The target is a DUF2249 domain-containing protein from Pseudomonadota, or possibly one domain of it. Its site combines helical surfaces with neighboring proline-rich loops, and the binder was an antibody Fv.

Target sequence: MTEHVIDGRELQPPEPMELTLEALDRLGEGDNILLLLYCQPHPLFSILKKNGYAWSEDLCSDGTREIRIRKQSA

Starting antibody: VH: EVQLVQSGAEVKKPGSSVKVSCKASGYTLTTVLNHWVRQAPGQSLEWIGYIIAPYDYQDYNQKFKNRATLTVDNPTNTAYMELSSLRSEDTAFYYCVNTYSRNIYWGQGTLVTVSS VL: DIQLTQSPSTLSASVGDRVTITCRASESLYGSYNNGLTWFQQKPGKAPKLLMYAASSLQSGVPSRFSGSGSGTEFTLTISSLQPDDFATYYCQQYLDLKLSFGQGTKVEVK

Predicted complex (target, then binder):
């Protein structure tokens, strides 16, 4: 299991989305993406739901939203 | 070299449709947001919508939602914007716009003229 | 949706003048993204060219006479000493959930 970290907290739109899409294209079975943001990325969630990805969200005390993305099991 | 090359100018009658193409070279459209923007002569820029093709996701300006259709043909690396029920107010330059590698690339523009 | 209003709509100036263009947003996007605003330059018959991003960051290759400032709902683009190449139309632009909004443009023309 490999976790690819994308820190988007100081990035401007659309860069966090672009980096995440690039990482999704390369995401292997059993690997994760950890995306760090200060907001809920509504367009991304719509994409993940429709395209066979699962995710979880954790809100940290400093305001960081941790979004962990993986492929859904077949 | 990154380029977006659009189809040529079109003259259309009211009530018809137009489909503008935008071929990307130097990169693939698979992981980028493909926006469409128009500009009537002497007027401001107006956003139409975007598509993220491999993920079957589109979003539209409410003004165009019922008339605009954005698609991408992956084999030809070409994005398309179709606008139906044309009126004279749709006379404009139409641009495809992509963000790639922290830069913003614009097609050369396609003039669509709607007149009787 | 964000409405962006630029002022002035047209500005007459001479080479060497200090030019200031303002962009006002109908609402602030605090808490979603850094208070970033994008500025474009457009010359007749050409597609817009990126000048500034994140309100105050110059795009690579843009002359240092261009500067940007502002946050929240109020943003400015300044040209410290106008050059002949700077006569053009300038647009501000912002994102909301990846949707684009553009200002109506400010035309800078020869006095």
């Amino acid at each position: 299991m490999t976790e690819h970290v994308i820190d988007g907290r100081e990035l401007q739109p659309p860069e966090p989305m672009e980096l995440t899409l690039e990482a999704l294209d390369r995401l292997g079975e059993g690997d994760n993406i950890l995306l760090l943001l200060y907001c809920q990325p509504h367009p991304l969630f719509s994409i993940l739901k429709k395209n066979g990805y699962a995710w979880s969200e954790d809100l940290c005390s400093d305001g960081t939203r941790e979004i962990r993305i993986r492929k859904q099991s077949a | 070299e990154v380029q977006l090359v659009q189809s040529g100018a079109e003259v259309k009658k009211p009530g018809s449709s137009v489909k503008v193409s935008c071929k990307a070279s130097g990169y693939t459209l698979t992981t980028v947001l493909n926006h469409w923007v128009r500009q009537a002569p002497g007027q401001s820029l107006e956003w139409i919508g975007y598509i993220i093709a491999p993920y079957d996701y589109q979003d539209y300006n409410q003004k165009f939602k019922n008339r605009a259709t954005l698609t991408v043909d992956n084999p030809t690396n070409t994005a398309y914007m179709e606008l139906s029920s044309l009126r004279s107010e749709d006379t404009a330059f139409y641009y495809c716009v992509n963000t790639y590698s922290r830069n913003i690339y614009w097609g050369q523009g396609t003039l669509v003229t709607v007149s009787s | 949706d964000i409405q962006l209003t630029q002022s002035p709509s047209t500005l007459s100036a001479s080479v060497g003048d200090r030019v200031t263009i303002t962009c006002r947003a109908s609402e602030s996007l605090y808490g979603s993204y850094n208070n970033g605003l994008t500025w474009f330059q457009q010359k007749p018959g050409k597609a817009p060219k990126l000048l500034m991003y994140a309100a105050s960051s110059l795009q690579s290759g843009v002359p240092s006479r261009f500067s940007g400032s502002g946050s929240g709902t109020e943003f400015t683009l300044t040209i410290s000493s106008l050059q002949p190449d700077d006569f053009a139309t300038y647009y501000c632009q912002q994102y909301l959930d990846l949707k684009l909004s553009f200002g109506q443009g400010t035309k800078v023309e020869v006095k």

Every structure and binding outcome here was computed, and nothing was measured. Numbering runs sequentially along each chain. Residues marked VH or VL are the antibody's, and unmarked ones are the target's.

At the outset, VH lay against the helical residues L21, I47 and N51, while VL met the loops around Q12, P13 and P14. Each round altered the incumbent, the best design up to that point.

## Round 1: VL CDR1 and CDR3

The replacements were VL G31S+S32P+G36R+D97N. VL G31 grazed Y38, VL G36 grazed Q12, VL S32 had no lasting contact, and VL D97 rested against P43.

The predicted grip loosened sharply. No reliable pose emerged, so contacts offer no explanation, though replacing glycines and adding proline may have distorted CDR1.

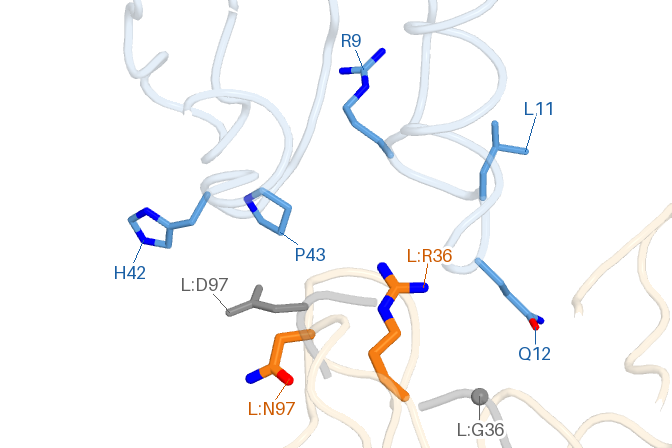
VL G36R+D97N with target R9, L11, Q12, H42 and P43; old side chains are gray, new ones orange and target residues blue. Here and below, any dashes link polar atoms that lie close in one sampled model; the text goes by what most predictions agree on, which may be fewer bonds.

## Round 2: VL 95

VL Y95Q replaced a CDR3 tyrosine lying against P13 and P14.

In simulations, the variant was predicted to bind more favorably, and it became the incumbent. Glutamine kept touching P13 and hydrogen-bonded to its backbone, while VL N34 gained a backbone hydrogen bond with Q12. A slimmer, flexible donor probably suited this loop's exposed carbonyl better than a ring did.

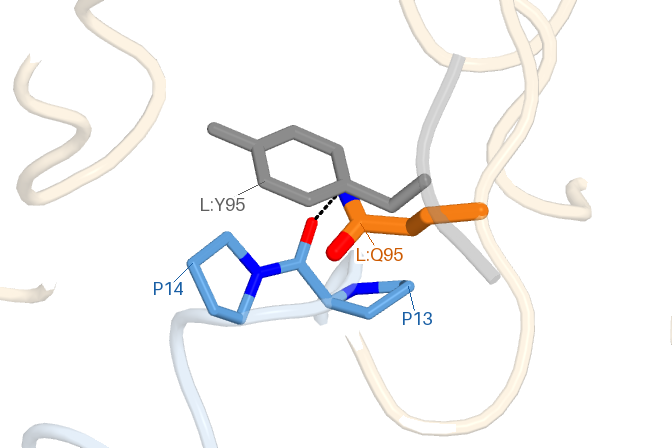
VL Y95Q beside target P13 and P14.

## Round 3: Both CDR1 loops and VL 97

Next came VH T31K with VL G31E+S32T+D97Q. VH T31 and VL S32 had no consistent partners in the incumbent, VL G31 brushed Y38, and VL D97 touched P43 and hydrogen-bonded to H42.

Predicted binding went up, and the whole set was carried forward. VH K31 formed a salt bridge with D25, as did VH D56 with K50. VL Q97 hydrogen-bonded to the backbone of Q40 and H42, which its longer, neutral side chain may suit. No replacement can take sole credit.

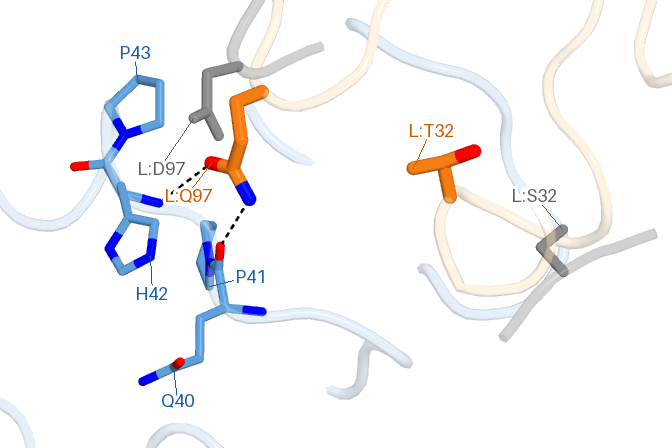
VL S32T+D97Q with target Q40, P41, H42 and P43.

## Round 4: VL 54

VL A54L enlarged a CDR2 alanine that sat against Q12.

It probably made no difference to modelled binding, and the incumbent stayed. VL L54 and VL T38 gained hydrogen bonds with Q12, the former involving backbone, but VH D56 lost its bonds to K50. Gains and losses may have cancelled.

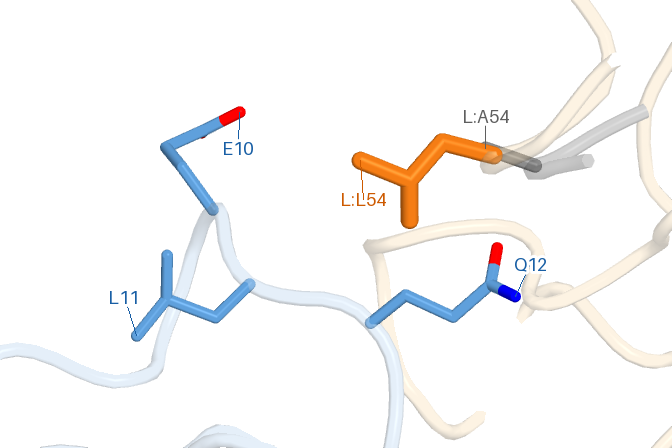
VL A54L with target E10, L11 and Q12.

## Round 5: VH 31

VH K31G removed the CDR1 side chain paired with D25.

The modelled grip became much looser. Glycine merely grazed E18, VH Y55 lost N51, and the salt bridge from VH D56 to K50 disappeared. Losing lysine's charge and reach, together with added loop flexibility, plausibly unsettled this edge of the interface.

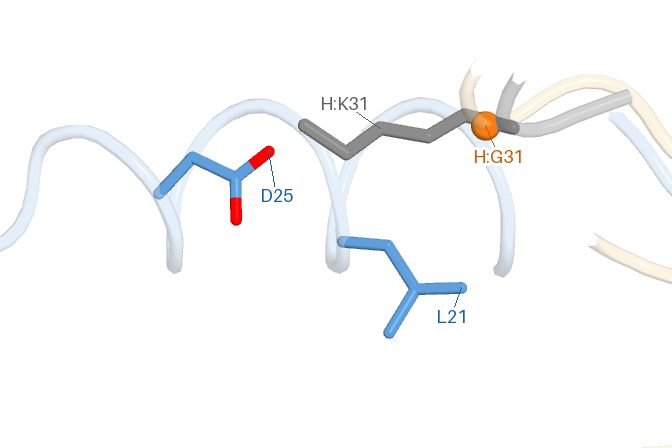
VH K31G with target L21 and D25.

## Round 6: CDR1 on each chain

This round combined VH T28N+N34T with VL N34K. Neither VH residue had a regular partner, and VL N34 only skimmed R9.

The variant was predicted to bind more favorably and took over as incumbent. VL K34 formed a salt bridge with E10, and VL Y53 settled against Q12, although the bridges to D25 and K50 were lost. Lysine suits an acidic neighbor, but the VH replacements, still without target contacts, could have helped by shaping their loop.

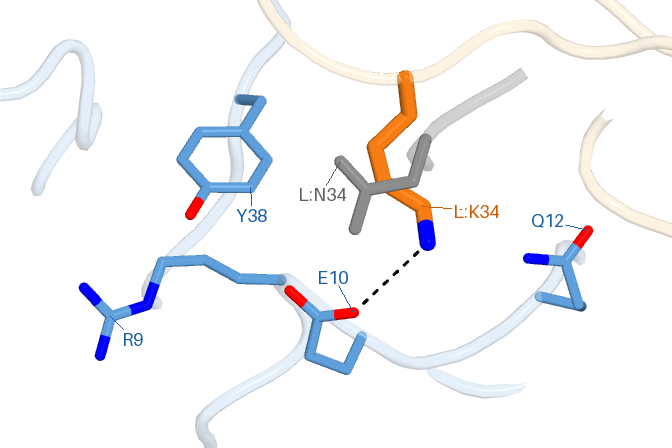
VL N34K with target R9, E10, Q12 and Y38.

## Round 7: VH 58 and the VL loops

VH Q58D accompanied VL E31D+T32S+Q95F. VH Q58 had no stable contact, VL E31 and VL T32 lightly touched the Y38–C39 stretch, and VL Q95 lay against P13.

Computed binding dropped steeply, leaving no trustworthy pose. Restoring a ring at VL 95 is one suspect, given round 2, but the cause was not isolated.

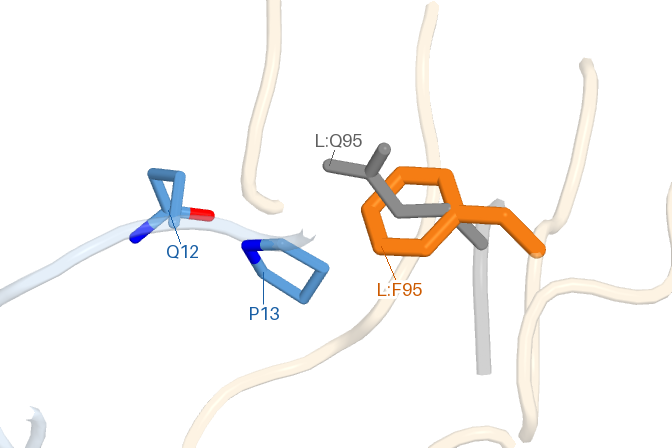
VL Q95F with target Q12 and P13.

## Round 8: Outside the contact patch

VH Q58D+I104Y and VL S57D changed positions that all lacked persistent target contacts.

Together they probably impaired modelled binding severely. VH Y104 just reached P13, neither aspartate found a partner, and VH T99 and VL Y33 gained contacts with P14 and Q12. These contacts do not explain the loss, though extra negative charge may be unwelcome near an acidic site.

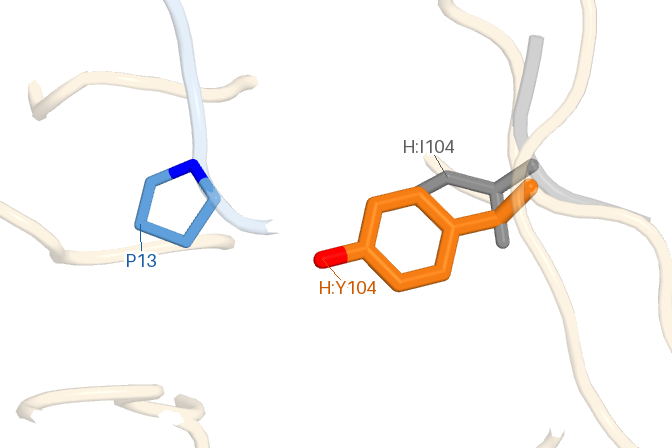
VH I104Y near target P13.

## Round 9: VH 58, VH 101 and VL 33

The replacements were VH Q58D+S101N and VL Y33R. Only VL Y33 had a steady partner, Y38.

The predicted grip weakened greatly. Yet VL R33 stayed against Y38 and hydrogen-bonded to it and to the D62 backbone, while VH N101 brushed E15. Losing the aromatic ring may have hurt. So may VH Q58D, which was shared by rounds 7 to 9 but never tested alone.

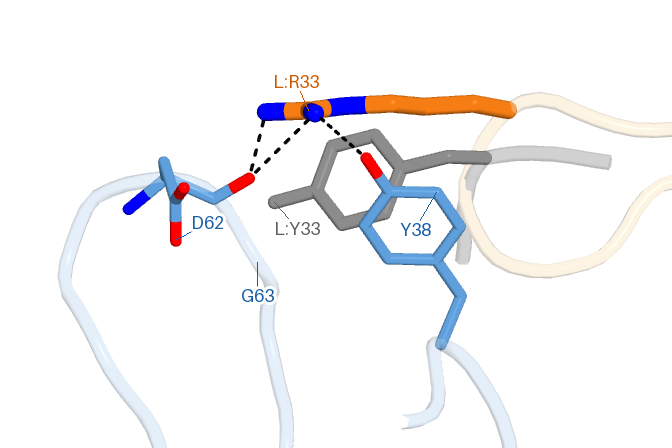
VL Y33R with target Y38, D62 and G63.

## Round 10: VL 31

VL E31D shortened a CDR1 side chain that scarcely reached C39.

In simulations it was predicted to bind about as favorably as the incumbent, which stayed. Aspartate touched Y38 and C39 only lightly. Length seems unimportant here, making this replacement an unlikely sole cause of the result in round 7.

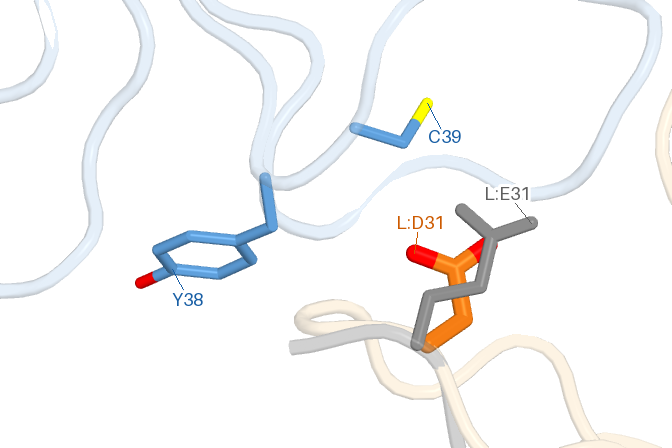
VL E31D beside target Y38 and C39.

## Round 11: Aromatic replacements

VH Y55F+R102Y came with VL Y53W. VH Y55 lay across L21, I47 and N51, VH R102 formed a salt bridge with E15, and the framework residue VL Y53 touched Q12.

Predicted binding fell a long way. VH F55 and VL W53 kept their predecessors' partners, but VH Y102 only grazed L11 and E15. The lost charge pair is the most visible explanation, though not a proven one.

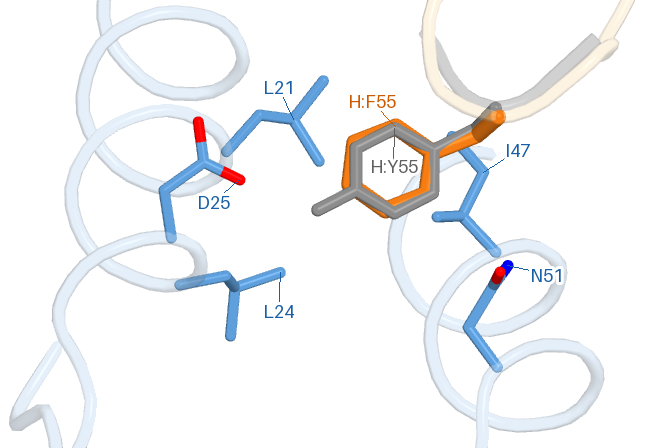
VH Y55F with target L21, L24, D25, I47 and N51.

## Round 12: VL 30

VL Y30P replaced a CDR1 tyrosine with no enduring target contact.

It probably left computed binding unchanged and was not adopted. Proline found no partner either. The bridge from VL K34 to E10 vanished, suggesting that this pair was not essential.

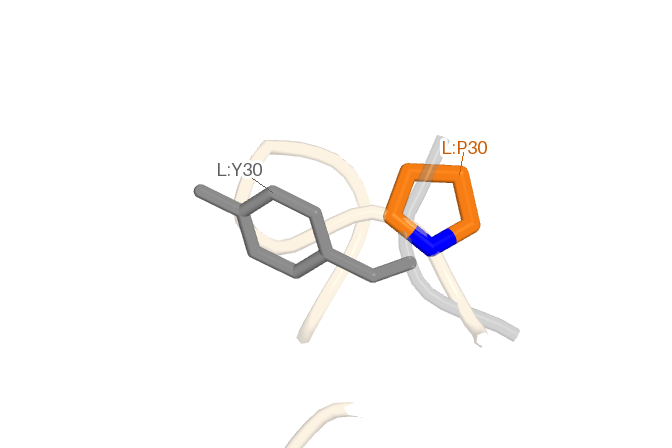
VL Y30P, with no target residue close enough to draw.

## Round 13: VH 55

VH Y55V shrank the CDR2 residue spanning L21, I47 and N51.

The modelled grip slackened markedly. Valine kept L21 and I47 but no longer reached N51. Being hydrophobic was apparently not enough, and this helical surface seems to need a broader side chain.

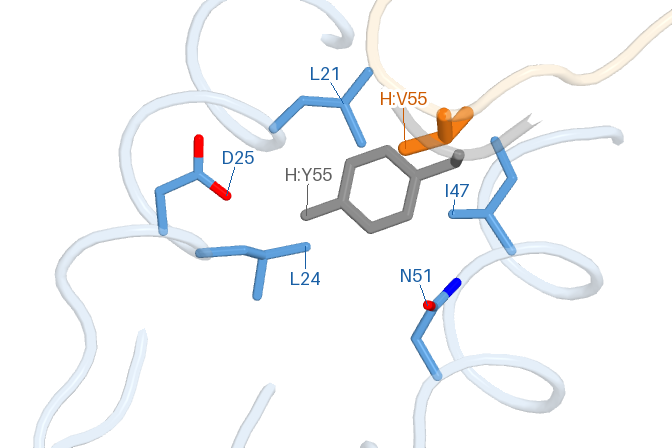
VH Y55V with target L21, L24, D25, I47 and N51.

## Round 14: Around the P43 region

VH Y57W joined VL T32V+Y53S+Q97N. VH Y57 covered P43, S46 and I47, VL T32 brushed Y38 and C39, and VL Y53 touched Q12. VL Q97 hydrogen-bonded to the backbone of Q40 and H42.

The variant was predicted to bind far less favorably. VH W57 traded P43 for K50, VL V32 lost contact, and VL S53 still met Q12. VL N97 touched H42 and P43 without the hydrogen bonds, perhaps being too short to make them. Any of these changes could have contributed.

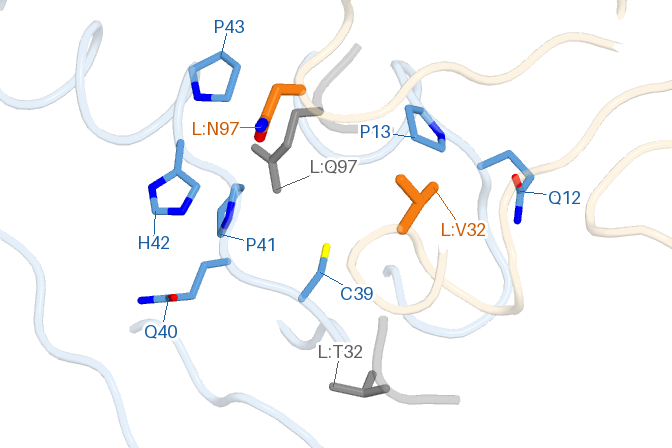
VL T32V+Q97N with target Q12, P13 and C39 through P43.

## Round 15: VH 32

VH V32R replaced a CDR1 valine in marginal contact with E18.

Predicted binding stayed put, and so did the incumbent. Arginine formed a salt bridge with E18, while VH K31 regained D25 and touched L21 and E22. The cost of stripping water from these charges may have offset their attraction.

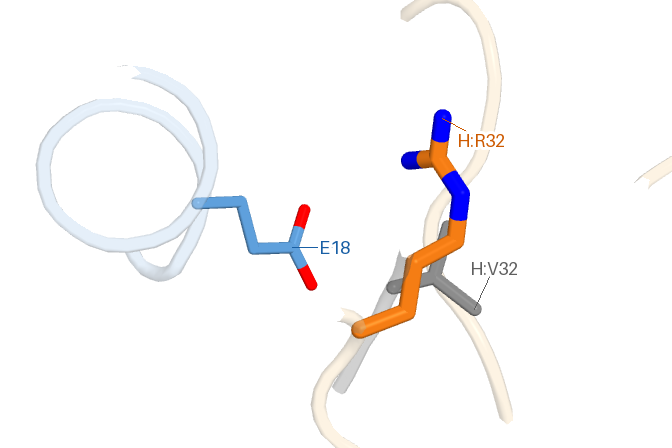
VH V32R beside target E18.

## Round 16: VL 33

VL Y33L replaced the CDR1 tyrosine resting against Y38.

It probably impaired modelled binding heavily. Leucine held no lasting target contact. Since arginine reached Y38 in round 9 and that variant also fared badly, the ring itself may matter more than simply touching the target.

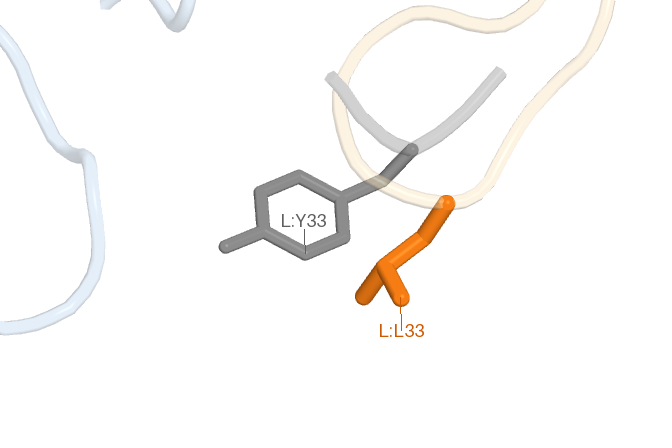
VL Y33L, with the old binder laid onto the new pose and no target residue close enough to draw.

## Round 17: VH 57, VH 102 and VL 53

VH Y57Q+R102L and VL Y53L replaced, respectively, the tyrosine over P43, S46 and I47, the arginine paired with E15, and the tyrosine against Q12.

The predicted grip loosened drastically, and no dependable pose was found. Removing aromatic surface and a charge pair together may have left too little to anchor the antibody.

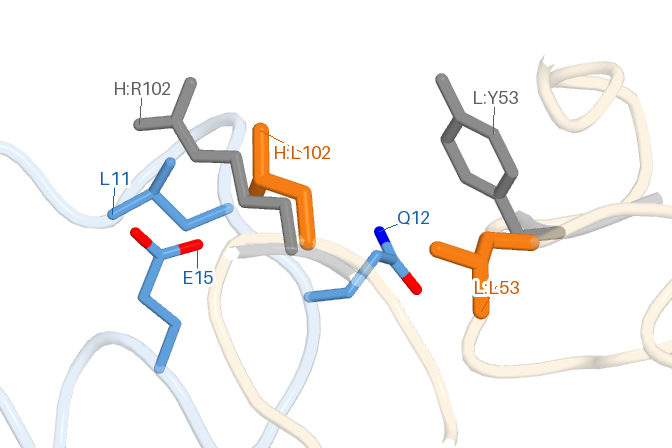
VH R102L and VL Y53L laid onto the earlier design's pose, with target L11, Q12 and E15.

## What the target wants

The best design was the one from round 6, with a confidently modelled interface and far better predicted binding than the start. It carried VH T28N+T31K+N34T and VL G31E+S32T+N34K+Y95Q+D97Q.

Final antibody: VH: EVQLVQSGAEVKKPGSSVKVSCKASGYNLTKVLTHWVRQAPGQSLEWIGYIIAPYDYQDYNQKFKNRATLTVDNPTNTAYMELSSLRSEDTAFYYCVNTYSRNIYWGQGTLVTVSS VL: DIQLTQSPSTLSASVGDRVTITCRASESLYETYKNGLTWFQQKPGKAPKLLMYAASSLQSGVPSRFSGSGSGTEFTLTISSLQPDDFATYYCQQQLQLKLSFGQGTKVEVK

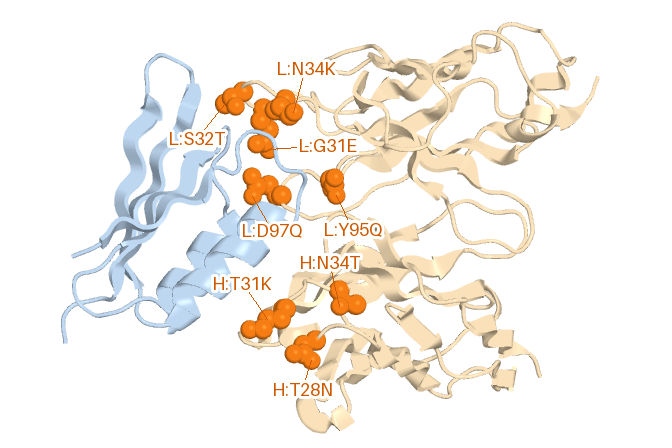
The final complex, with the target pale blue, the antibody pale orange and side chains that differ from the start as orange spheres.

The predictions favor tyrosine at VH 55 across L21, I47 and N51, and at VL 33 against Y38. Smaller aliphatic replacements were costly at both. At VL 95 they favor glutamine over a ring beside P13, and at VH 31 lysine over glycine.

Evidence from combined replacements also supports keeping VH Y57 over P43, S46 and I47, VH R102 against E15, VL Y53 against Q12, and VL Q97 donating hydrogen bonds to the Q40 and H42 backbone. VH L33, VH I52 and VL L98 supplied nonpolar contact with P14, M17 and P43, but were never varied.

Positive side chains suit the target's acidic residues, as with VL K34 at E10, although an extra salt bridge did not guarantee a predicted gain. The models argue against giving up the aromatic contacts or the E15 pairing and, more tentatively, against aspartate at VH 58 or replacing several VL CDR1 glycines at once.